Design review of a minibinder against Haemophilus influenzae LptA

The surface covered by this binder was a largely hydrophobic stretch of β-strands on the lipopolysaccharide export protein LptA from Haemophilus influenzae. Isoleucine, leucine, valine and phenylalanine side chains made up much of it, alongside polar strand residues and loops bearing an arginine and two glutamates.

Target sequence: LKDDVNQPINIVSDNQSLDMEKSVVTFTDNVVITQGSIVIKANKVVITRPAEKSGKKETVEAFGTPVTFHQQLDNGKPVDGKANKVHYDLGNEFLTLTNNAELKQLDSKINGSVITYDVKKQQLKANGNGKSRVTTVLIPSQLQQAKGK

Starting binder, 71 residues: MRRYSEEEKRRIMREFYRQLKRRAKELGLTPEEMESRLDWMKYFLDLMDRYGIDFSPGSPEYEQFLEELLQ

Predicted starting complex, target first:
């Protein structure tokens, strides 16, 4: 849903830890992140606290084999993704799926080593690393509908 | 989903500070080390508010985090 990015983020897990030297809070075992209709399931989630002077933002990274992602779109259709690593950029409202990444909407699938997804616009963004190929499997009618003519 | 009010956050910070002072004497913490742990506790409370993490004082999850800050 378009308003998902304005919803509270919730994290549930079986175990938690702090590493002050590395500036991380880690959630492990059966980790579930929710934000509105967004659901991310992982084995481990690492929140990295930015250094105060760095100008960097807090990062949220999920790890699993695989990490799964789900979002309900405004048009009533689901988006499902998986990868071994998912980074949630809260400032830009992007998910970056890395390592065996797949993003699926109905019968359309996109595969690659890195996929970036805009959770607010509910759209695929360009692959940012330049070295990876994105493989798209589309059904023509869905492609025309997804283009929003 | 559990959110902490500002009053609850202040109460938790006061209790943490009391415990930190006692522990700091036992461990010989420097002022810089104590300030870092206070700053981490503030960050942790804000993180819980942002991410809706339902840590009740006294829960195993909260006590594990608290123990790491007080060692």
């Amino acid at each position: 849903l378009k308003d998902d990015v304005n919803q509270p983020i919730n994290i549930v897990s079986d175990n938690q830890s702090l590493d002050m030297e590395k500036s991380v809070v880690t959630f492990t075992d059966n980790v579930v992140i929710t934000q509105g209709s967004i659901v991310i399931k992982a084995n481990k989630v690492v929140i990295t606290r930015p250094a105060e002077k760095s100008g960097k933002k807090e990062t949220v990274e999920a790890f699993g084999t695989p990490v799964t992602f789900h979002q309900q779109l405004d048009n009533g259709k689901p988006v499902d993704g998986k990868a071994n690593k998912v980074h949630y950029d809260l400032g830009n409202e992007f998910l970056t799926l890395t390592n065996n990444a797949e993003l699926k909407q109905l019968d359309s699938k996109i595969n690659g080593s890195v996929i970036t997804y805009d959770v607010k616009k509910q759209q695929l963004k360009a692959n940012g690393n330049g070295k990876s190929r994105v493989t798209t499997v589309l059904i023509p009618s869905q492609l025309q509908q997804a283009k929003g003519k | 989903m559990r959110r902490y009010s500002e009053e609850e956050k202040r109460r938790i910070m006061r209790e943490f500070y009391r415990q930190l002072k006692r522990r700091a004497k036992e461990l010989g913490l420097t002022p810089e080390e104590m300030e870092s742990r206070l700053d981490w506790m503030k960050y942790f409370l804000d993180l819980m508010d942002r991410y809706g993490i339902d840590f009740s004082p006294g829960s195993p999850e909260y006590e594990q985090f608290l123990e790491e800050l007080l060692q």

Every structure described here was computed, and each rise, fall or lack of change in affinity was likewise an estimate, never a measurement.

The starting binder relied mainly on its second and third helices. On helix 2, Trp40 lay against target Leu18, Met20, Ser23 and Arg49, and Leu47 against target Val25 and Ile47. Binder Asp39 and Arg50 formed salt bridges with target Arg49 and Glu58, respectively. Binder Tyr51 touched target Ile9, Ile11, Ile47 and Glu58, hydrogen bonding to Glu58 and, backbone to backbone, to Ile11. Helix 3 ran past target Gln16 and Leu18. This design served as the first lead.

The mutant R3Y+Y51R+E68L showed a large decrease in predicted affinity. Binder Arg3 had only grazed the target, while Glu68 had rested on target Leu18. Arginine at binder position 51 may have been a poor match for the target isoleucines around it, but the mutant could not be placed reliably, so its contacts were unknown.

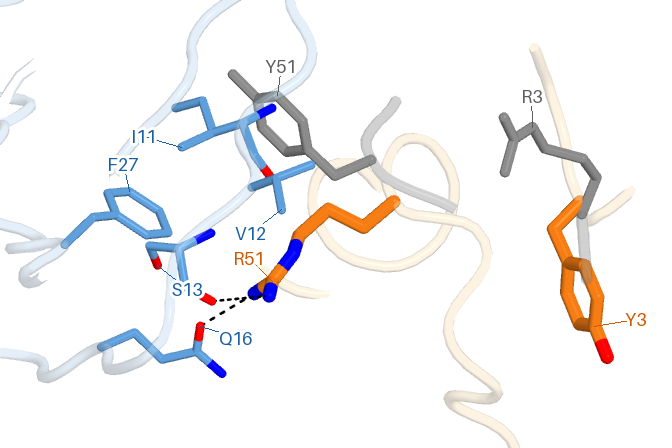
Y51R and R3Y near target Ile11, Gln16 and Phe27, with the old binder laid onto the new pose, old side chains in gray, new ones in orange and target residues in blue. These views use one predicted model apiece and draw its polar contacts as dashes; the description keeps to bonds found in a majority of the models.

Predicted affinity also decreased with Y51A+I53Q+E61N. The replacements removed the tyrosine ring, made polar a binder isoleucine that had met target Phe27, and shortened the side chain beside target Gln16. Lost hydrophobic contact was a plausible cause, although no dependable model of the complex emerged.

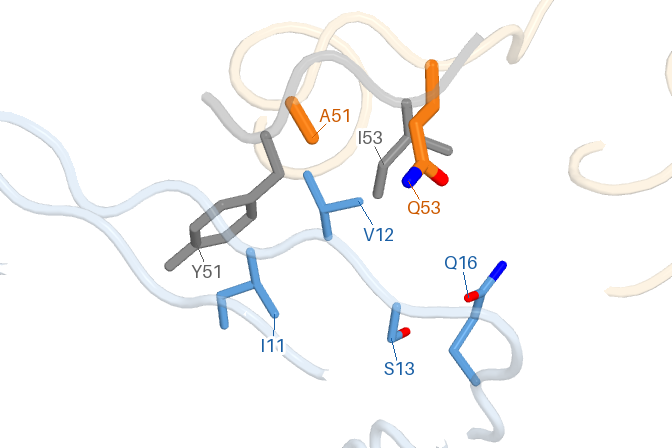
Y51A and I53Q near target Ile11, Val12 and Gln16, with the old binder overlaid on the new pose.

Y43W+Y51A+Y62F decreased predicted affinity sharply. Binder Tyr43 and Tyr51 had both hydrogen bonded to target Glu58, and this mutant gave up both hydroxyls; binder Tyr62 had made no lasting contact. The new binding position was uncertain, and no single replacement could be blamed.

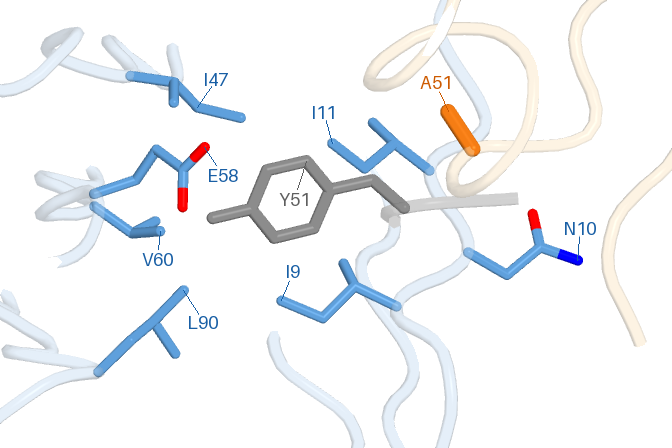
Y51A among target Ile9, Ile11, Ile47 and Glu58.

A large decrease in predicted affinity followed Y43M+Y51M+F55H. Methionine is hydrophobic but cannot reproduce the hydrogen bonds that the two tyrosines had donated to target Glu58. Binder Phe55 had lacked a steady target contact, so histidine there might have acted through the binder's own fold. Without a trustworthy pose, both explanations remained conjecture.

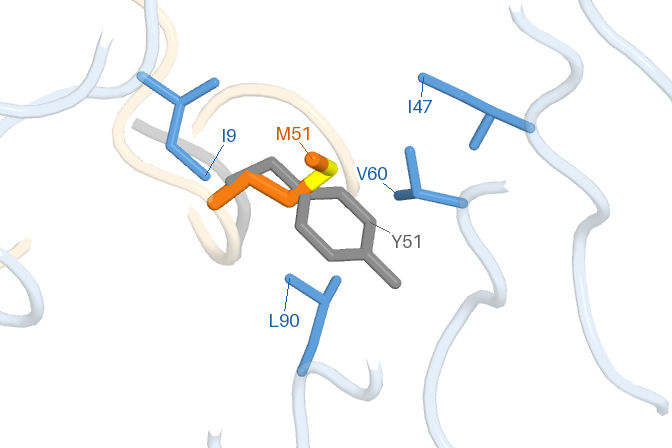
Y51M near target Ile9, Ile47 and Leu90, with the old binder overlaid on the new pose.

With K21R+Y51A+G52N, predicted affinity again decreased steeply. Binder Lys21, on helix 1, had not engaged the target, and loop residue Gly52 had just brushed target Ile9 and Asn10. Only the tyrosine had made substantial contacts, but the modelled complex was too uncertain to separate its loss from the other changes.

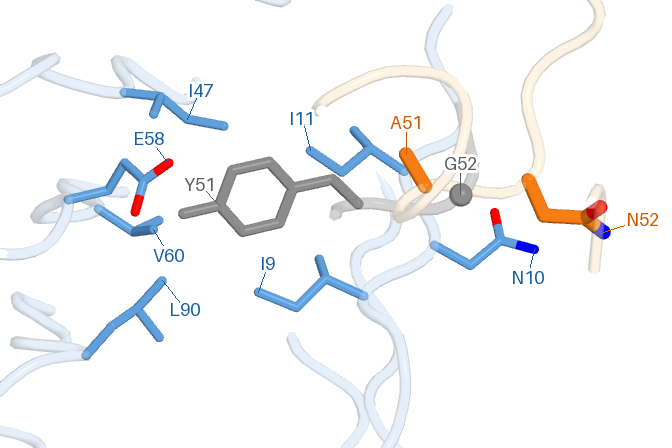
Y51A and G52N beside target Ile9, Asn10 and Ile11.

R3M+D39E+Q64Y left predicted affinity about the same. At binder position 39, the longer glutamate lost the salt bridge to target Arg49 and approached the like charge of target Glu52. Binder Tyr64 leaned on target Gln16 and Ser17, replacing a hydrogen bond to the Gln16 backbone, and binder Met3 made no stable contact. Added packing may have offset poorer electrostatics. The starting design remained the current lead.

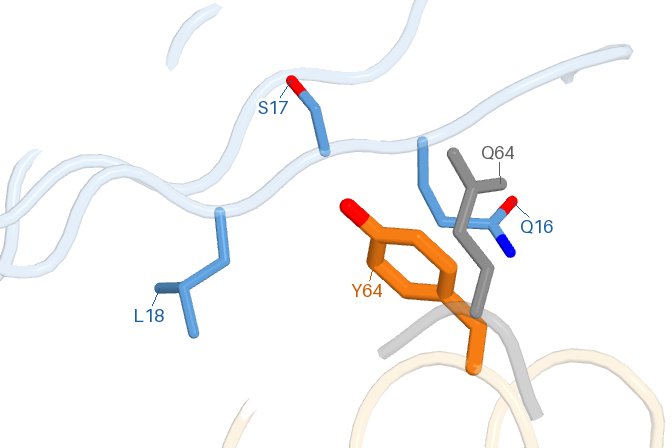
Q64Y beside target Gln16, Ser17 and Leu18.

Q19I+M48F+G52N increased predicted affinity slightly and became the current lead. Where glycine had scarcely reached the target, binder Asn52 lay against target Asn10 and hydrogen bonded to it, a natural pairing for two amides. Binder positions 19 and 48 had no steady target contact before or after. Elsewhere, binder Phe44 and Phe65 gained contacts with target Leu18 and Val25, respectively, so the benefit could have come from the new bond, from repacking or from both.

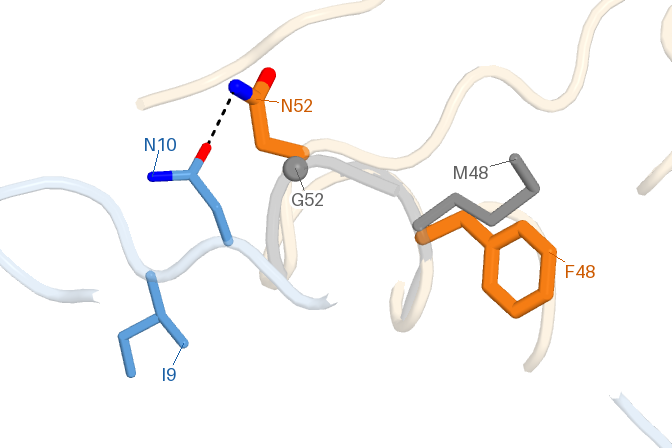
G52N and M48F with target Ile9 and Asn10.

Made on that lead, M1G+Y51A+Q64K caused a large decrease in predicted affinity. Binder Met1 had been marginal, Tyr51 had sat among target Ile9, Ile11, Ile47 and Leu90, and binder Gln64 had hydrogen bonded to the backbone of target Gln16. Altering contacts on both helices together may have been costly, though the mutant had no reliable pose to inspect.

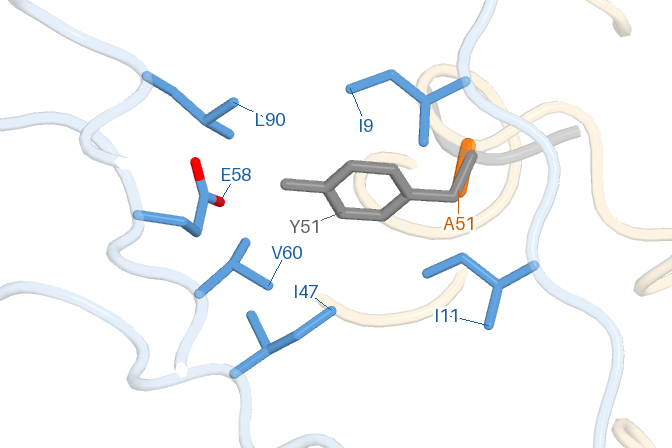
Y51A among target Ile9, Ile11, Ile47 and Leu90.

Predicted affinity was essentially unchanged by E35R+F48A+N52G, which was not kept. Binder positions 35 and 48 stayed out of steady contact. Restoring Gly52 removed the hydrogen bond to target Asn10 but allowed a main-chain bond with target Ile9, which suggested that this binder loop had more than one way to attach.

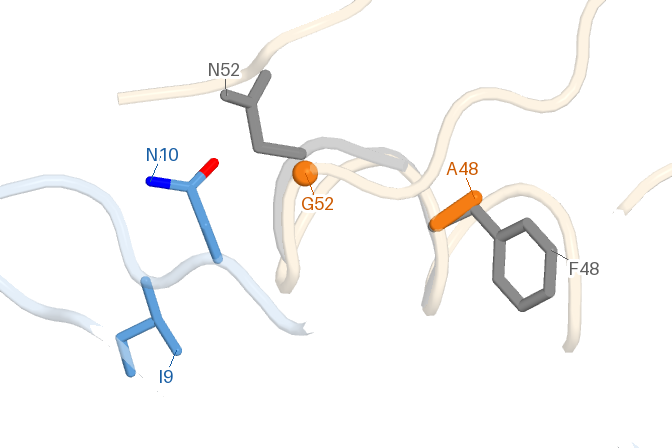
N52G and F48A with target Ile9 and Asn10.

For F48M+Y51A+E61N, predicted affinity decreased greatly. Binder Phe48 had made no consistent contact and Glu61 had only skimmed target Gln16, leaving the tyrosine's packing and its bond to target Glu58 as the evident losses. The prediction settled on no clear arrangement, so the cause stayed unresolved.

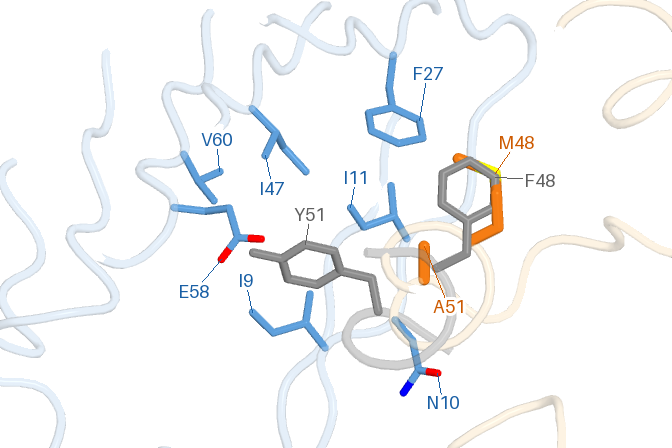
Y51A and F48M with target Ile11, Phe27 and Ile47.

Y51L+N52G+F65M produced a large decrease in predicted affinity. Binder Leu51 still touched target Ile11 and Leu90, but lost the bond to Glu58, and its backbone paired with target Asn10 instead of Ile11. Binder Gly52 bonded through its backbone to target Ile9 and Asn10. On helix 3, Phe65 had spanned target Gln16, Ser17, Leu18 and Val25, whereas methionine reached only the first two. Binder Leu47 also lost target Val25, so thinner coverage of the hydrophobic strands probably contributed.

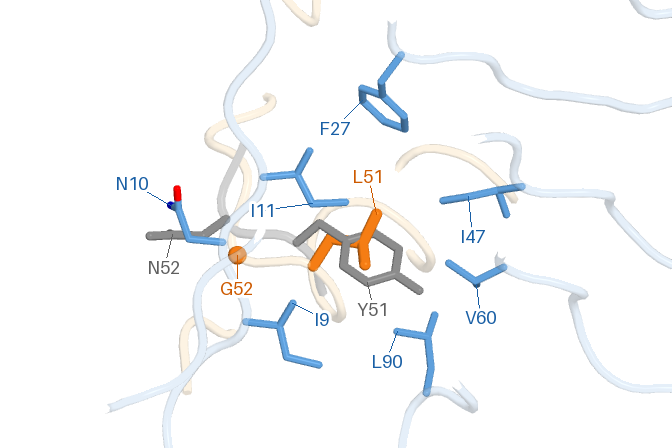
Y51L and N52G near target Ile9, Asn10, Ile11 and Leu90.

M1G+F44L+Q64K brought a clear increase in predicted affinity and was carried forward as the current lead. All three binder positions ended up making less contact: Gly1 had no steady partner, Leu44 only grazed target Leu18 and Val25, and Lys64 lost the hydrogen bond to the backbone of target Gln16. Binder Phe48, however, now met target Phe27. The smaller leucine may have let that aromatic pair form, but the contacts explained the gain only in part.

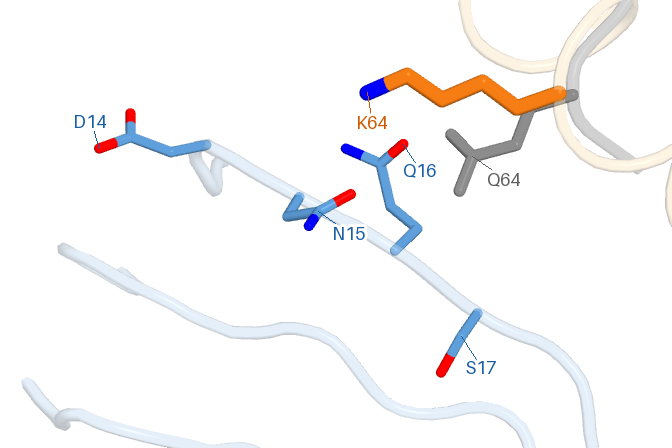
Q64K near target Asp14, Asn15, Gln16 and Ser17.

Predicted affinity decreased heavily with L44M+K64M+F65D. Binder Met44 reached target Val25, and binder Met64 reached target Ser17 and Leu18, but Asp65 kept none of the phenylalanine's contacts. Binder Trp40 and Leu47 also lost some packing. A carboxylate is costly to bury against leucine and valine, and together with the methionine result this suggested a need for a large hydrophobic ring at binder position 65, though neither replacement was tested alone.

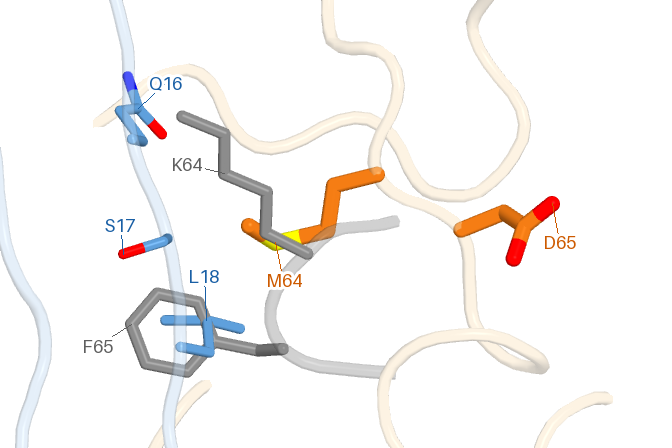
F65D and K64M near target Gln16, Ser17 and Leu18, with the old binder overlaid on the new pose.

D39Q+W40S+Y51I likewise gave a large decrease in predicted affinity. Neutral Gln39 could not keep the binder's salt bridge to target Arg49, and Ser40 retained only target Met20 from the tryptophan's broad footprint. Binder Ile51 touched target Ile47, Glu58 and Leu90 without either of the tyrosine's hydrogen bonds. The whole binder shifted, parting its Leu47, Phe48 and Asn52 from their contacts with target Val25, Phe27 and Asn10, as might be expected if an anchor had been removed.

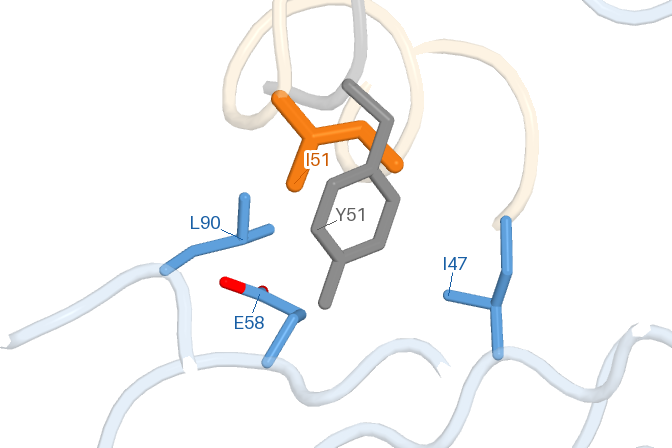
Y51I near target Ile47, Glu58 and Leu90, with the old binder overlaid on the new pose.

With L38I+Y51A+E61S, predicted affinity increased slightly, and this mutant became the current lead. Binder Ala51 gave up the ring's wider contacts but kept both the packing and the main-chain hydrogen bond with target Ile11. Binder Ser61 hydrogen bonded to target Gln16, which glutamate had hardly reached, and binder Tyr43 gained packing against target Glu58. Binder position 38 stayed out of contact. Every earlier mutant containing Y51A had lost predicted affinity, so its tolerance here presumably depended on the accompanying replacements or on those already accumulated.

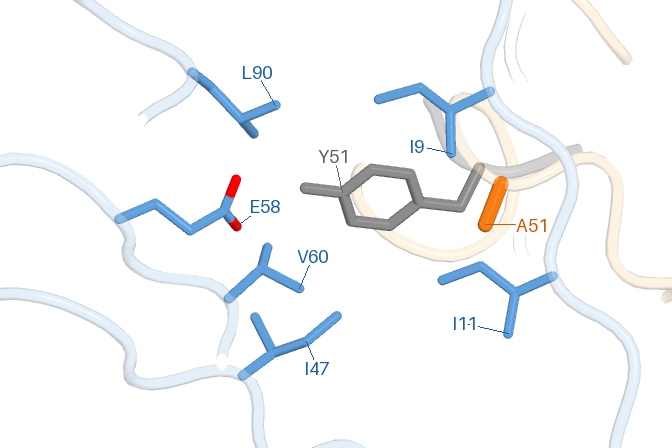
Y51A among target Ile9, Ile11, Ile47 and Glu58.

F48A+S61E+K64E made no appreciable difference to predicted affinity, and the current lead stood. Binder Ala48 lost target Phe27, and binder Glu61 touched target Gln16 without the serine's hydrogen bond. Binder Arg2 also let go of target Pro8, Ile9 and Asn10. In return, binder Glu64 bonded to the side chain and backbone of target Gln16, and binder Asn52 gained a main-chain bond with target Ile9. These exchanges appeared to cancel.

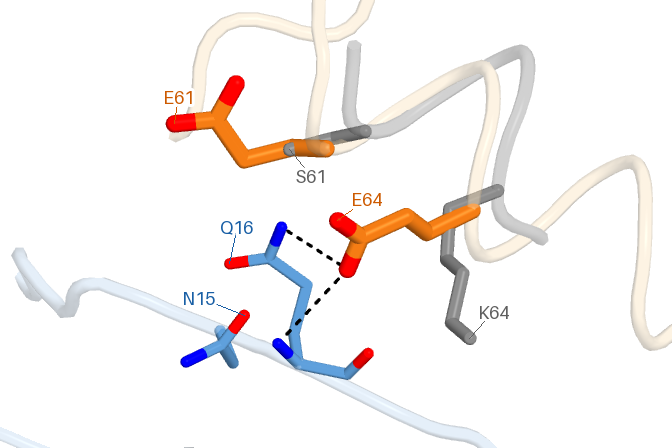
K64E and S61E beside target Asn15 and Gln16.

The best design overall therefore combined Q19I+M48F+G52N, M1G+F44L+Q64K and L38I+Y51A+E61S. It showed a large increase in predicted affinity over the start, and its interface was modelled with confidence.

Final binder sequence: GRRYSEEEKRRIMREFYRILKRRAKELGLTPEEMESRIDWMKYLLDLFDRANIDFSPGSPSYEKFLEELLQ

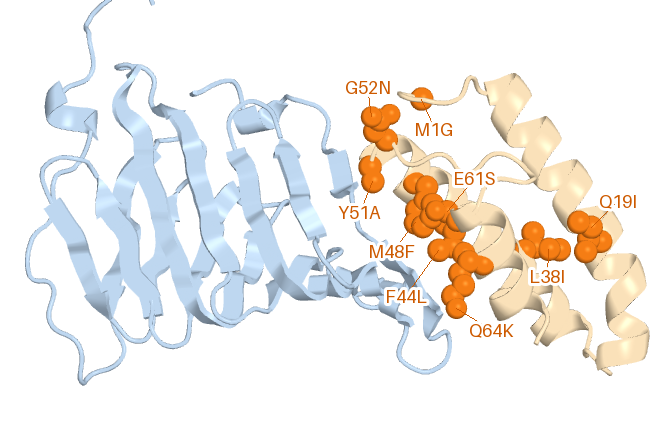
The whole final complex, with the target in pale blue, the binder in pale orange and side chains that differ from the start as orange spheres.

Taken together, the predictions favored a binder that covered the target's hydrophobic strands with large nonpolar side chains: Trp40 over target Leu18 and Met20, Leu47 over target Val25 and Ile47, and Phe65 over target Leu18 and Val25. Binder Ile53 and Phe48 covered target Phe27, although Phe48 was replaceable. Every lead kept binder Asp39 opposite target Arg49, and binder Tyr43 and Arg50 opposite target Glu58. Small polar side chains at binder positions 52 and 61, bonding to target Asn10 and Gln16, accompanied slight gains, while binder position 64 accepted varied chemistry.

At binder position 51, the predictions favored keeping the backbone paired with target Ile11, using tyrosine or, in one setting only, alanine. They disfavored most combinations that replaced this tyrosine, including those that also altered binder Tyr43 or Asp39 and Trp40, and both combinations that removed the ring of binder Phe65. Because replacements always came in groups, each of these positional preferences remained an inference.